Mutating a minibinder against a Nocardioides monosaccharide-transporting ATPase

The surface covered on this target, a monosaccharide-transporting ATPase from Nocardioides, is a set of beta strands bordered by a loop and part of a helix. Small glycine, alanine and serine residues lie among tyrosines and charged side chains. The binder is an 84-residue miniprotein that meets this surface with its first two helices and the loop between them.

Target sequence, which may be one domain of the protein: MTARDPPVAHRMTGLFARLIGRGRPDAETVAAQVAAAIARVPGVVDEQVGYNHLQYSAGALSGVVDLDAAVTFDDVLRAAHAALVEQLGDDADRVVVYLSGRTADGHAVEPDAFGLPQRPTGTDLRRRYA

Starting binder sequence: NEETEEEREKYYEAFNKIIQLIMAKKKGKITNSEIKKAYKIFKKEKEPEKLAEELIIFFGGSPKEEKNKKLAKKIVKIVEEELQ

Structure prediction before any mutation:
């Protein structure tokens, strides 16, 4: 007996997705997956994340993250980027990121604290974290 | 009337700045469904002051509260600076 095999229902779900030819994930799915990735970062107190697929040109990730410390935001950006790549593949490069952090003492943290543009693209994030 | 790519980019940028601003100021979390509905409001209402008021009301705020009046002024400023 082996504990490594997934349940049959899980395998059928994967087969069903292939049969219907699923493409780009819904904006709600992208937002949920990025939010989950950010929530798992040690030092994140709370998060709020949104996503939209405006007109094939670029997606936009928006969010505000409550942090224990300013340095945690570097880990947040790394985690958000990894989640975008997982969801969007190469299209992650064309996402514009409207993320900021807040520490308990009221200090705002922006991506430019880590050598990034204030509104980095997925390409900017890939250059820093890949 | 044909929109340039630059005009569309500024339009989307203004919207996403407004969403981030509301996220930072609003009590409670904004859902992705609410963002989609907010975009429809943003496209429909062209008067900046009315747009700001409608967005505040949509996200459950009272336009009479001082914090929301300040938020409305910031929304109007984004619209005027980016789209006017």
């Amino acid at each position: 007996m082996t504990a490594r095999d997934p349940p049959v229902a899980h395998r059928m779900t994967g087969l069903f997705a292939r049969l219907i030819g699923r493409g780009r994930p819904d904006a709600e799915t992208v937002a949920a997956q990025v939010a989950a990735a950010i929530a798992r970062v040690p030092g994140v107190v709370d998060e709020q994340v949104g996503y939209n697929h405006l007109q094939y040109s670029a997606g936009a990730l928006s969010g505000v993250v409550d942090l224990d410390a300013a340095v945690t935001f570097d880990d947040v950006l790394r985690a958000a980027h990894a989640a975008l790549v997982e969801q969007l593949g190469d299209d992650a490069d064309r996402v514009v990121v409207y993320l900021s952090g807040r520490t308990a003492d009221g200090h705002a943290v922006e991506p430019d604290a880590f050598g990034l543009p204030q509104r980095p693209t997925g390409t900017d994030l890939r250059r820093r974290y890949a | 009337n044909e929109e340039t790519e630059e005009e569309r980019e500024k339009y989307y940028e203004a919207f996403n700045k407004i969403i981030q601003l509301i996220m930072a100021k609003k009590k409670g979390k904004i859902t992705n469904s609410e963002i989609k509905k907010a975009y429809k409001i943003f496209k429909k209402e062209k008067e900046p002051e009315k747009l700001a008021e409608e967005l505040i009301i949509f996200f459950g705020g009272s336009p009479k509260e001082e914090k929301n009046k300040k938020l409305a002024k910031k929304i109007v400023k984004i619209v005027e600076e980016e789209l006017q």

Every structure here is a prediction, and every effect on binding is computed from the modelled interface rather than measured. Mutations are always in the binder. Each mutant is made from the running best and compared with it, beginning with the starting design.

Does the I30L mutant still hold onto the target as well as before?

Result: No, it is predicted to hold on far less well. Binder I30, in the connecting loop, hydrogen bonds to target Q48 through its backbone. Leucine keeps that bond, and binder G28 even adds a backbone bond to the same residue, so the contacts do not explain the drop.

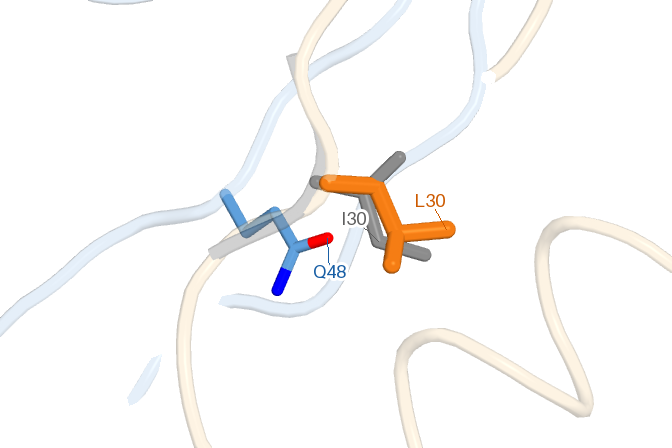
I30L is shown beside target Q48, with the old side chain in gray, the new one in orange and the target in blue. In every panel, a dashed line is a polar contact in that particular model; some don't hold up in repeat predictions, and the text doesn't count them.

Is binding preserved, improved or reduced following R8E/N32P?

Result: Predicted binding is greatly reduced. Originally, binder R8 in helix 1 only grazes target Q55, while N32 in helix 2 rests against target E28 and hydrogen bonds to the backbone of target Y51. The mutant cannot be placed reliably on the target. Proline lacks the amide for that bond, a plausible cause, though the charge reversal may also contribute.

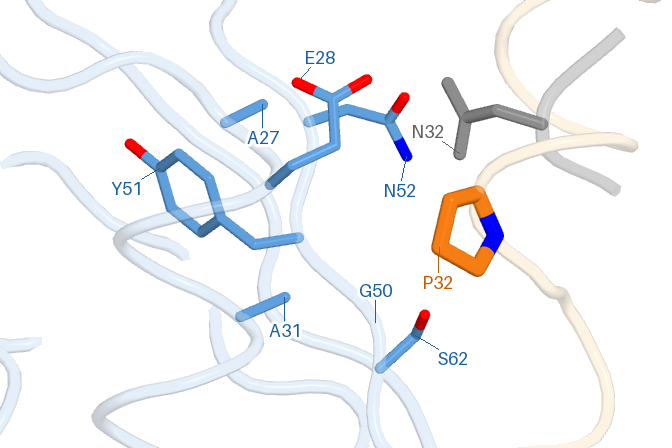
N32P is shown with nearby target residues, including E28, G50 and Y51.

How does the Q20E mutant fare compared with the running best?

Result: It fares far worse in the prediction. Binder Q20, in helix 1, lies against target Y98 and hydrogen bonds to its backbone. With glutamate, no dependable binding arrangement emerges. The two side chains are similar in shape, which suggests that the site needs the amide's hydrogen bond donor or tolerates a negative charge poorly.

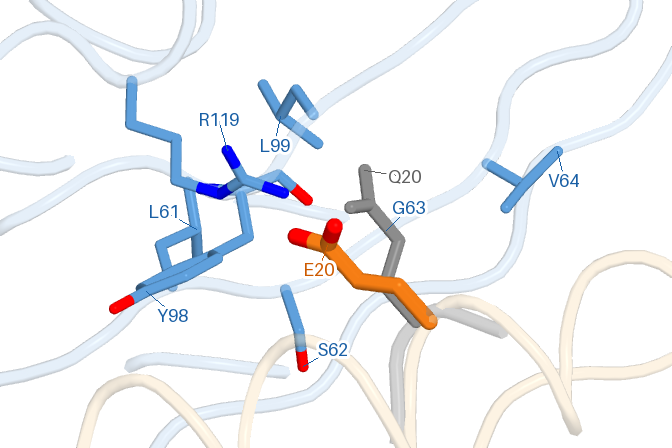
Q20E is laid onto the earlier design's pose, near target G63, Y98 and L99.

Does M23G/Y39E hold onto the target as well as the running best does?

Result: No, its modelled hold is much weaker. Binder M23 in helix 1 covers target Q48, S62 and G63, and Y39 in helix 2 leans on target L54. The mutant's position on the target is uncertain. Both mutations remove nonpolar surface, so either could be responsible.

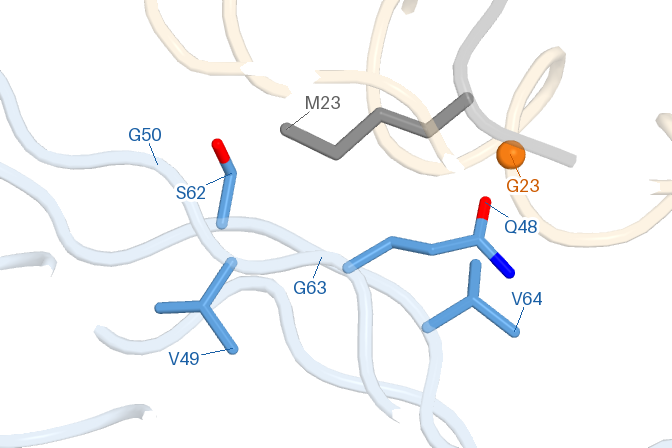
M23G is shown with target residues including Q48, S62 and G63.

Is binding preserved, improved or reduced following M23E/K29Y?

Result: Computed binding is sharply reduced. Binder K29, in the connecting loop, forms salt bridges with target D46 and E47, bonds to the latter's backbone and lies along target Q48. Tyrosine removes its positive charge, while M23E brings a negative one toward the same acidic region. That mismatch may be why no convincing complex is found.

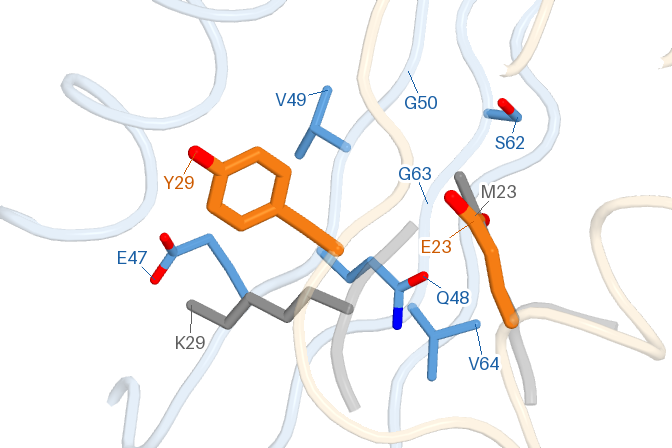
M23E/K29Y is laid onto the earlier design's pose, beside target E47, Q48, S62 and G63.

How does N16H fare against the target?

Result: It is predicted to fare far worse than the running best. Binder N16, in helix 1, hydrogen bonds to target N52 and fits against target A60 and Y98. The histidine mutant has no well-defined placement, perhaps because the ring is too bulky for this space.

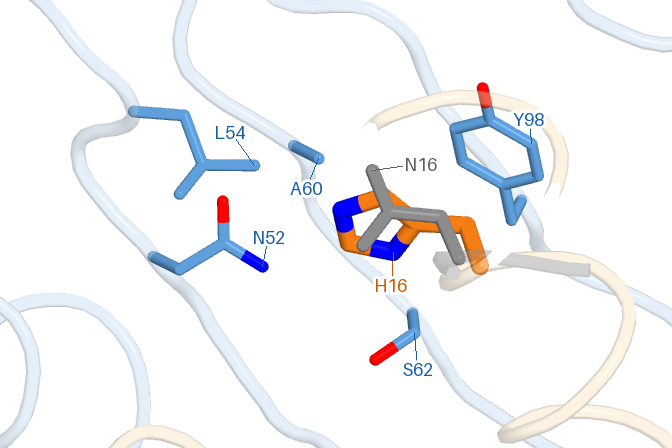
N16H is laid onto the earlier design's pose, near target N52, A60 and Y98.

Does Y12A/N16V/A24N still hold on as well as before?

Result: No, it is expected to hold on far less well. Along binder helix 1, Y12 contacts target L54 and Q55, N16 bonds to target N52, and the A24 backbone bonds to target R102. Alanine removes the aromatic ring and valine removes a hydrogen bonding group. The mutant yields no trustworthy complex, and the three effects cannot be separated.

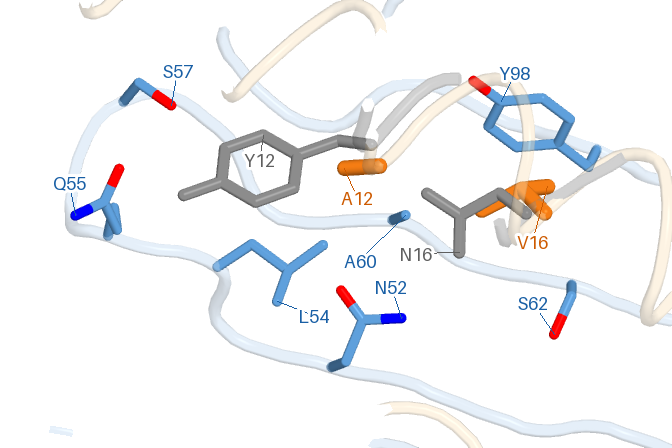
Y12A and N16V are laid onto the earlier design's pose, near target N52, L54, Q55 and Y98.

Is binding preserved, improved or reduced following N16I/A24M/G28T?

Result: Predicted binding is greatly reduced. Binder M24 keeps the backbone bond to target R102 and adds side chain contact with target V64, S100, R102 and A108. Binder I16, however, touches only target Y98, giving up N52 and A60. In the binder loop, T28 skims target Q48 much as glycine does.

Elsewhere, binder Q20 gains a bond to target S100 but stops resting on Y98, binder Y12 leaves target Q55, and binder M23 leaves target S62. The added contact apparently fails to offset a poorer fit along the helix.

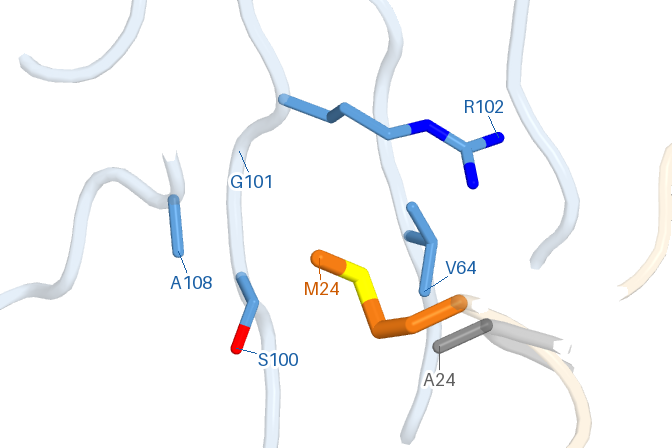
A24M is shown with target residues including V64, S100, R102 and A108.

How does M23Q/Y39M fare compared with the running best?

Result: It fares worse in the model. Binder M39 still meets target L54. Binder Q23 keeps contact with target Q48 and G63 and adds a hydrogen bond to Q48, but no longer covers S62. Binder K29 now rests against target E47 yet loses its bond to that backbone and its salt bridge to target D46, and binder I30 loses its bond to target Q48. The loosened loop probably costs more than the new bond provides.

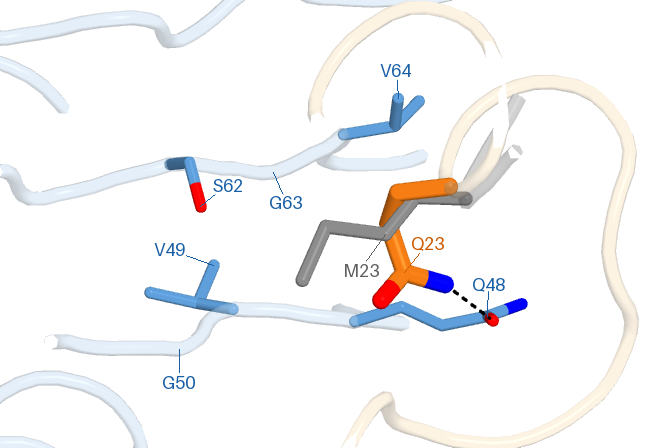
M23Q is shown with target residues including Q48, S62 and G63.

Does the K29M mutant hold onto the target as well as before?

Result: No, its predicted hold is far weaker. Methionine has much of lysine's length but cannot form the salt bridges to target D46 and E47, and the binder no longer docks convincingly. Because this mutation stands alone, it points to the charged amino group as the important feature.

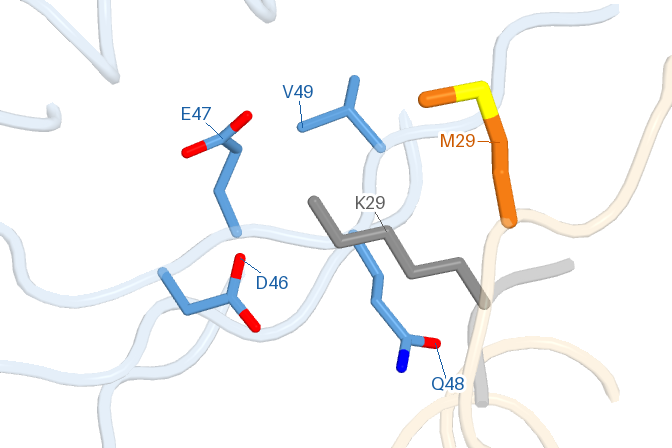
K29M is shown with target D46, E47, Q48 and V49.

Is binding preserved, improved or reduced following Y11R?

Result: Predicted binding is improved, and Y11R is carried forward in the new running best. Neither tyrosine nor arginine at this helix 1 position touches the target consistently, so the contacts leave the gain unexplained.

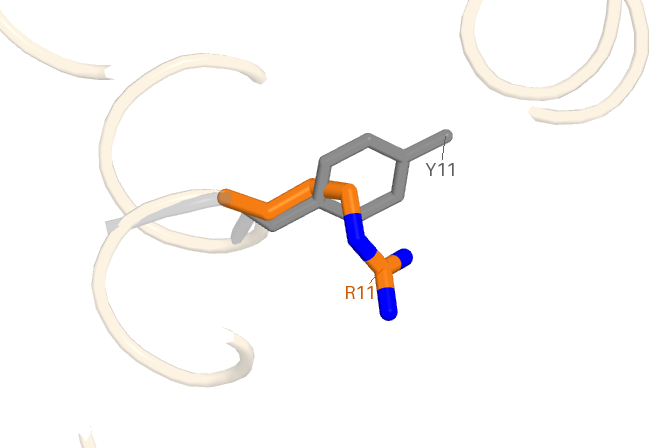
Y11R is shown with no target residue close enough to be drawn.

How does E13R/N16S/K29M fare against the target?

Result: It is computed to fare far worse than the running best. Binder E13, in helix 1, only brushes target Y98, but N16 bonds to target N52 and K29 pairs with target D46 and E47. No reliable complex is predicted for the mutant. K29M is very costly by itself, so little can be concluded about the other two mutations.

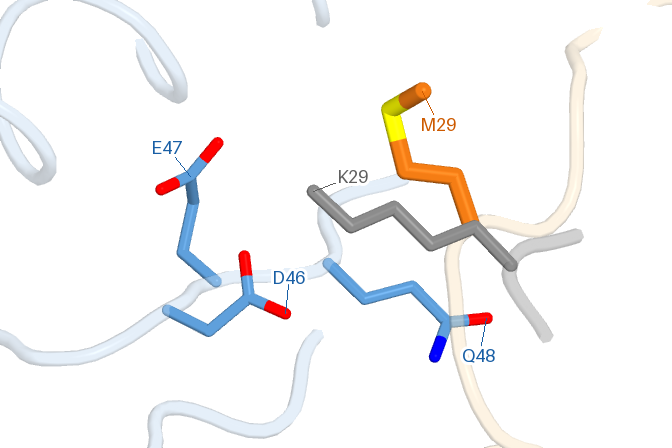
K29M is laid onto the earlier design's pose, beside target D46, E47 and Q48.

Does M23Y/I30S still hold on as well as the running best?

Result: No, it is modelled to hold on much less well. Binder M23 lies over target Q48, S62 and G63, next to the backbone bond from binder I30 to target Q48. The mutant's placement is unresolved. A rigid ring may fit poorly where flexible methionine lies, and serine may support the loop less well than isoleucine.

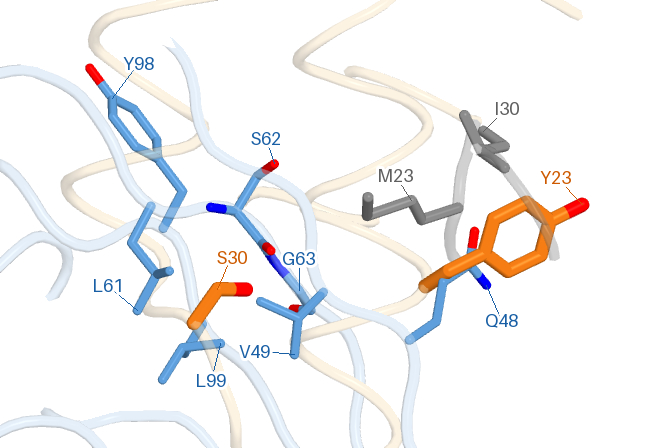
M23Y/I30S is laid onto the earlier design's pose, near target Q48, S62, G63 and Y98.

Is binding preserved, improved or reduced following Y12N/E13K?

Result: Predicted binding is roughly preserved, and the running best stays unchanged. Binder N12 gives up tyrosine's contact with target L54, but bonds to target Q55 through both backbone and side chain and touches target Y56. Binder F15 and Y39 also reach target Q55. Binder K13 meets target R119, bringing positive charges together. Meanwhile, binder E9 and K17 lose contact with target Y56 and Y98 respectively, and binder N16 loses its bond to target N52. Gains and losses appear to cancel.

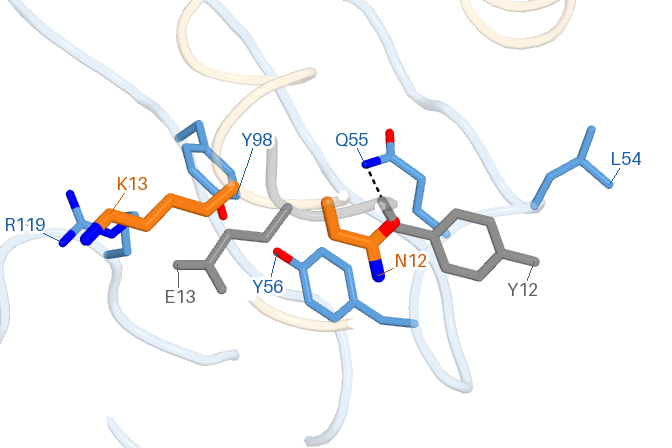
Y12N/E13K is shown with target L54, Q55, Y56, Y98 and R119.

How does S33E/A38I/E47N fare compared with the running best?

Result: It fares better in the prediction, and all three mutations are kept alongside Y11R. Binder positions 33 and 38 are in helix 2 and binder position 47 is in a loop. None has lasting target contact beforehand, and afterward E33 merely sits near the like-charged target E28.

Farther away, binder Y12 leaves target L54 to settle against target N52, bonding to its backbone and side chain. Binder E9 and K17 lose contact with target Y56 and R119 respectively. The new tyrosine bonds may explain the gain, but no single mutation can be credited.

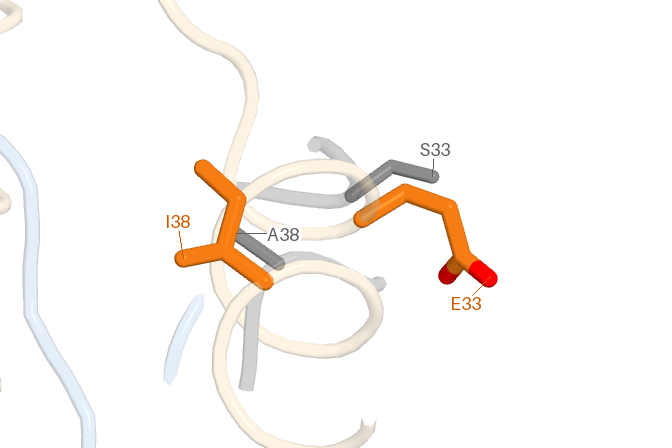
S33E and A38I are shown with no target residue close enough to be drawn.

Does E13D/A24I still hold onto the target as well as before?

Result: Yes, it is predicted to hold on even better, and both mutations are kept. Where binder E13 hardly reaches target Y98, the shorter aspartate makes a hydrogen bond. Binder I24 retains the backbone bond to target R102 and adds nonpolar contact with target V64. Near the start of helix 1, binder E5 gains a bond to target Y56, and the backbone of binder R8 gains one to target Q55. Either mutation, or both, may seat the helix better.

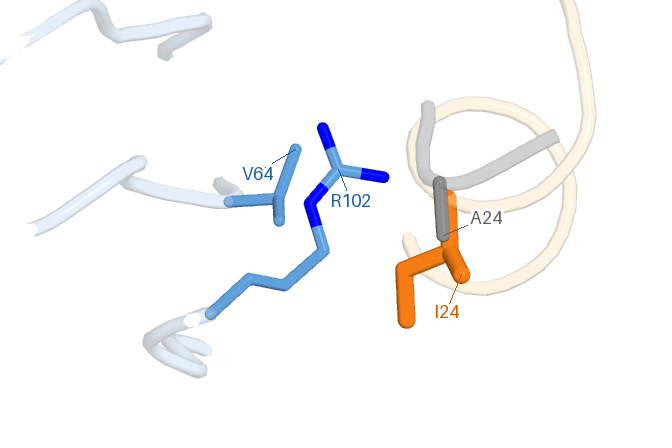
A24I is shown with target V64 and R102.

The best design overall is Y11R/E13D/A24I/S33E/A38I/E47N. Its predicted binding is far better than that of the starting design, and its interface is modelled with confidence.

Final binder sequence: NEETEEEREKRYDAFNKIIQLIMIKKKGKITNEEIKKIYKIFKKEKNPEKLAEELIIFFGGSPKEEKNKKLAKKIVKIVEEELQ

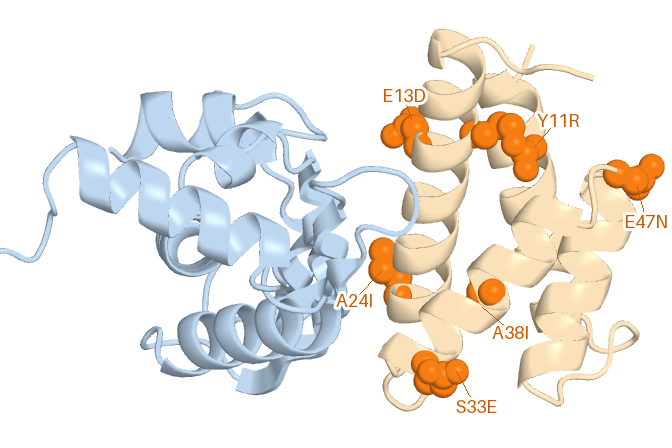
The whole final complex is shown with the target in pale blue, the binder in pale orange and the side chains that differ from the start as orange spheres.

The predictions favor a binder that lays helix 1 across the target's strands and anchors the following loop at target D46 to Q48. Single mutations give the clearest guidance: keep binder K29 as a positive partner for those acids, Q20 as a neutral amide for the backbone of target Y98, and N16 as a compact amide beside target N52. Binder I30 is also preferred over leucine, although its contact is through the backbone.

Combined mutations suggest, less firmly, a flexible nonpolar M23 over target S62 and G63, a short hydrogen bond acceptor such as D13 for target Y98, and a hydrophobic I24 against target V64. Binder position 12 seems to suit a side chain that can hydrogen bond to target N52 or Q55. In helix 2, N32 supplies an amide for the backbone of target Y51, and Y39 a ring for target L54. Positions outside the interface also deserve attention, as Y11R shows.

The predictions argue against removing the charge at binder position 29, placing an acid at 20 or putting histidine at 16. They also caution, from combinations only, against branched hydrophobic residues at 16, proline at 32, and tiny, polar, acidic or aromatic replacements for M23.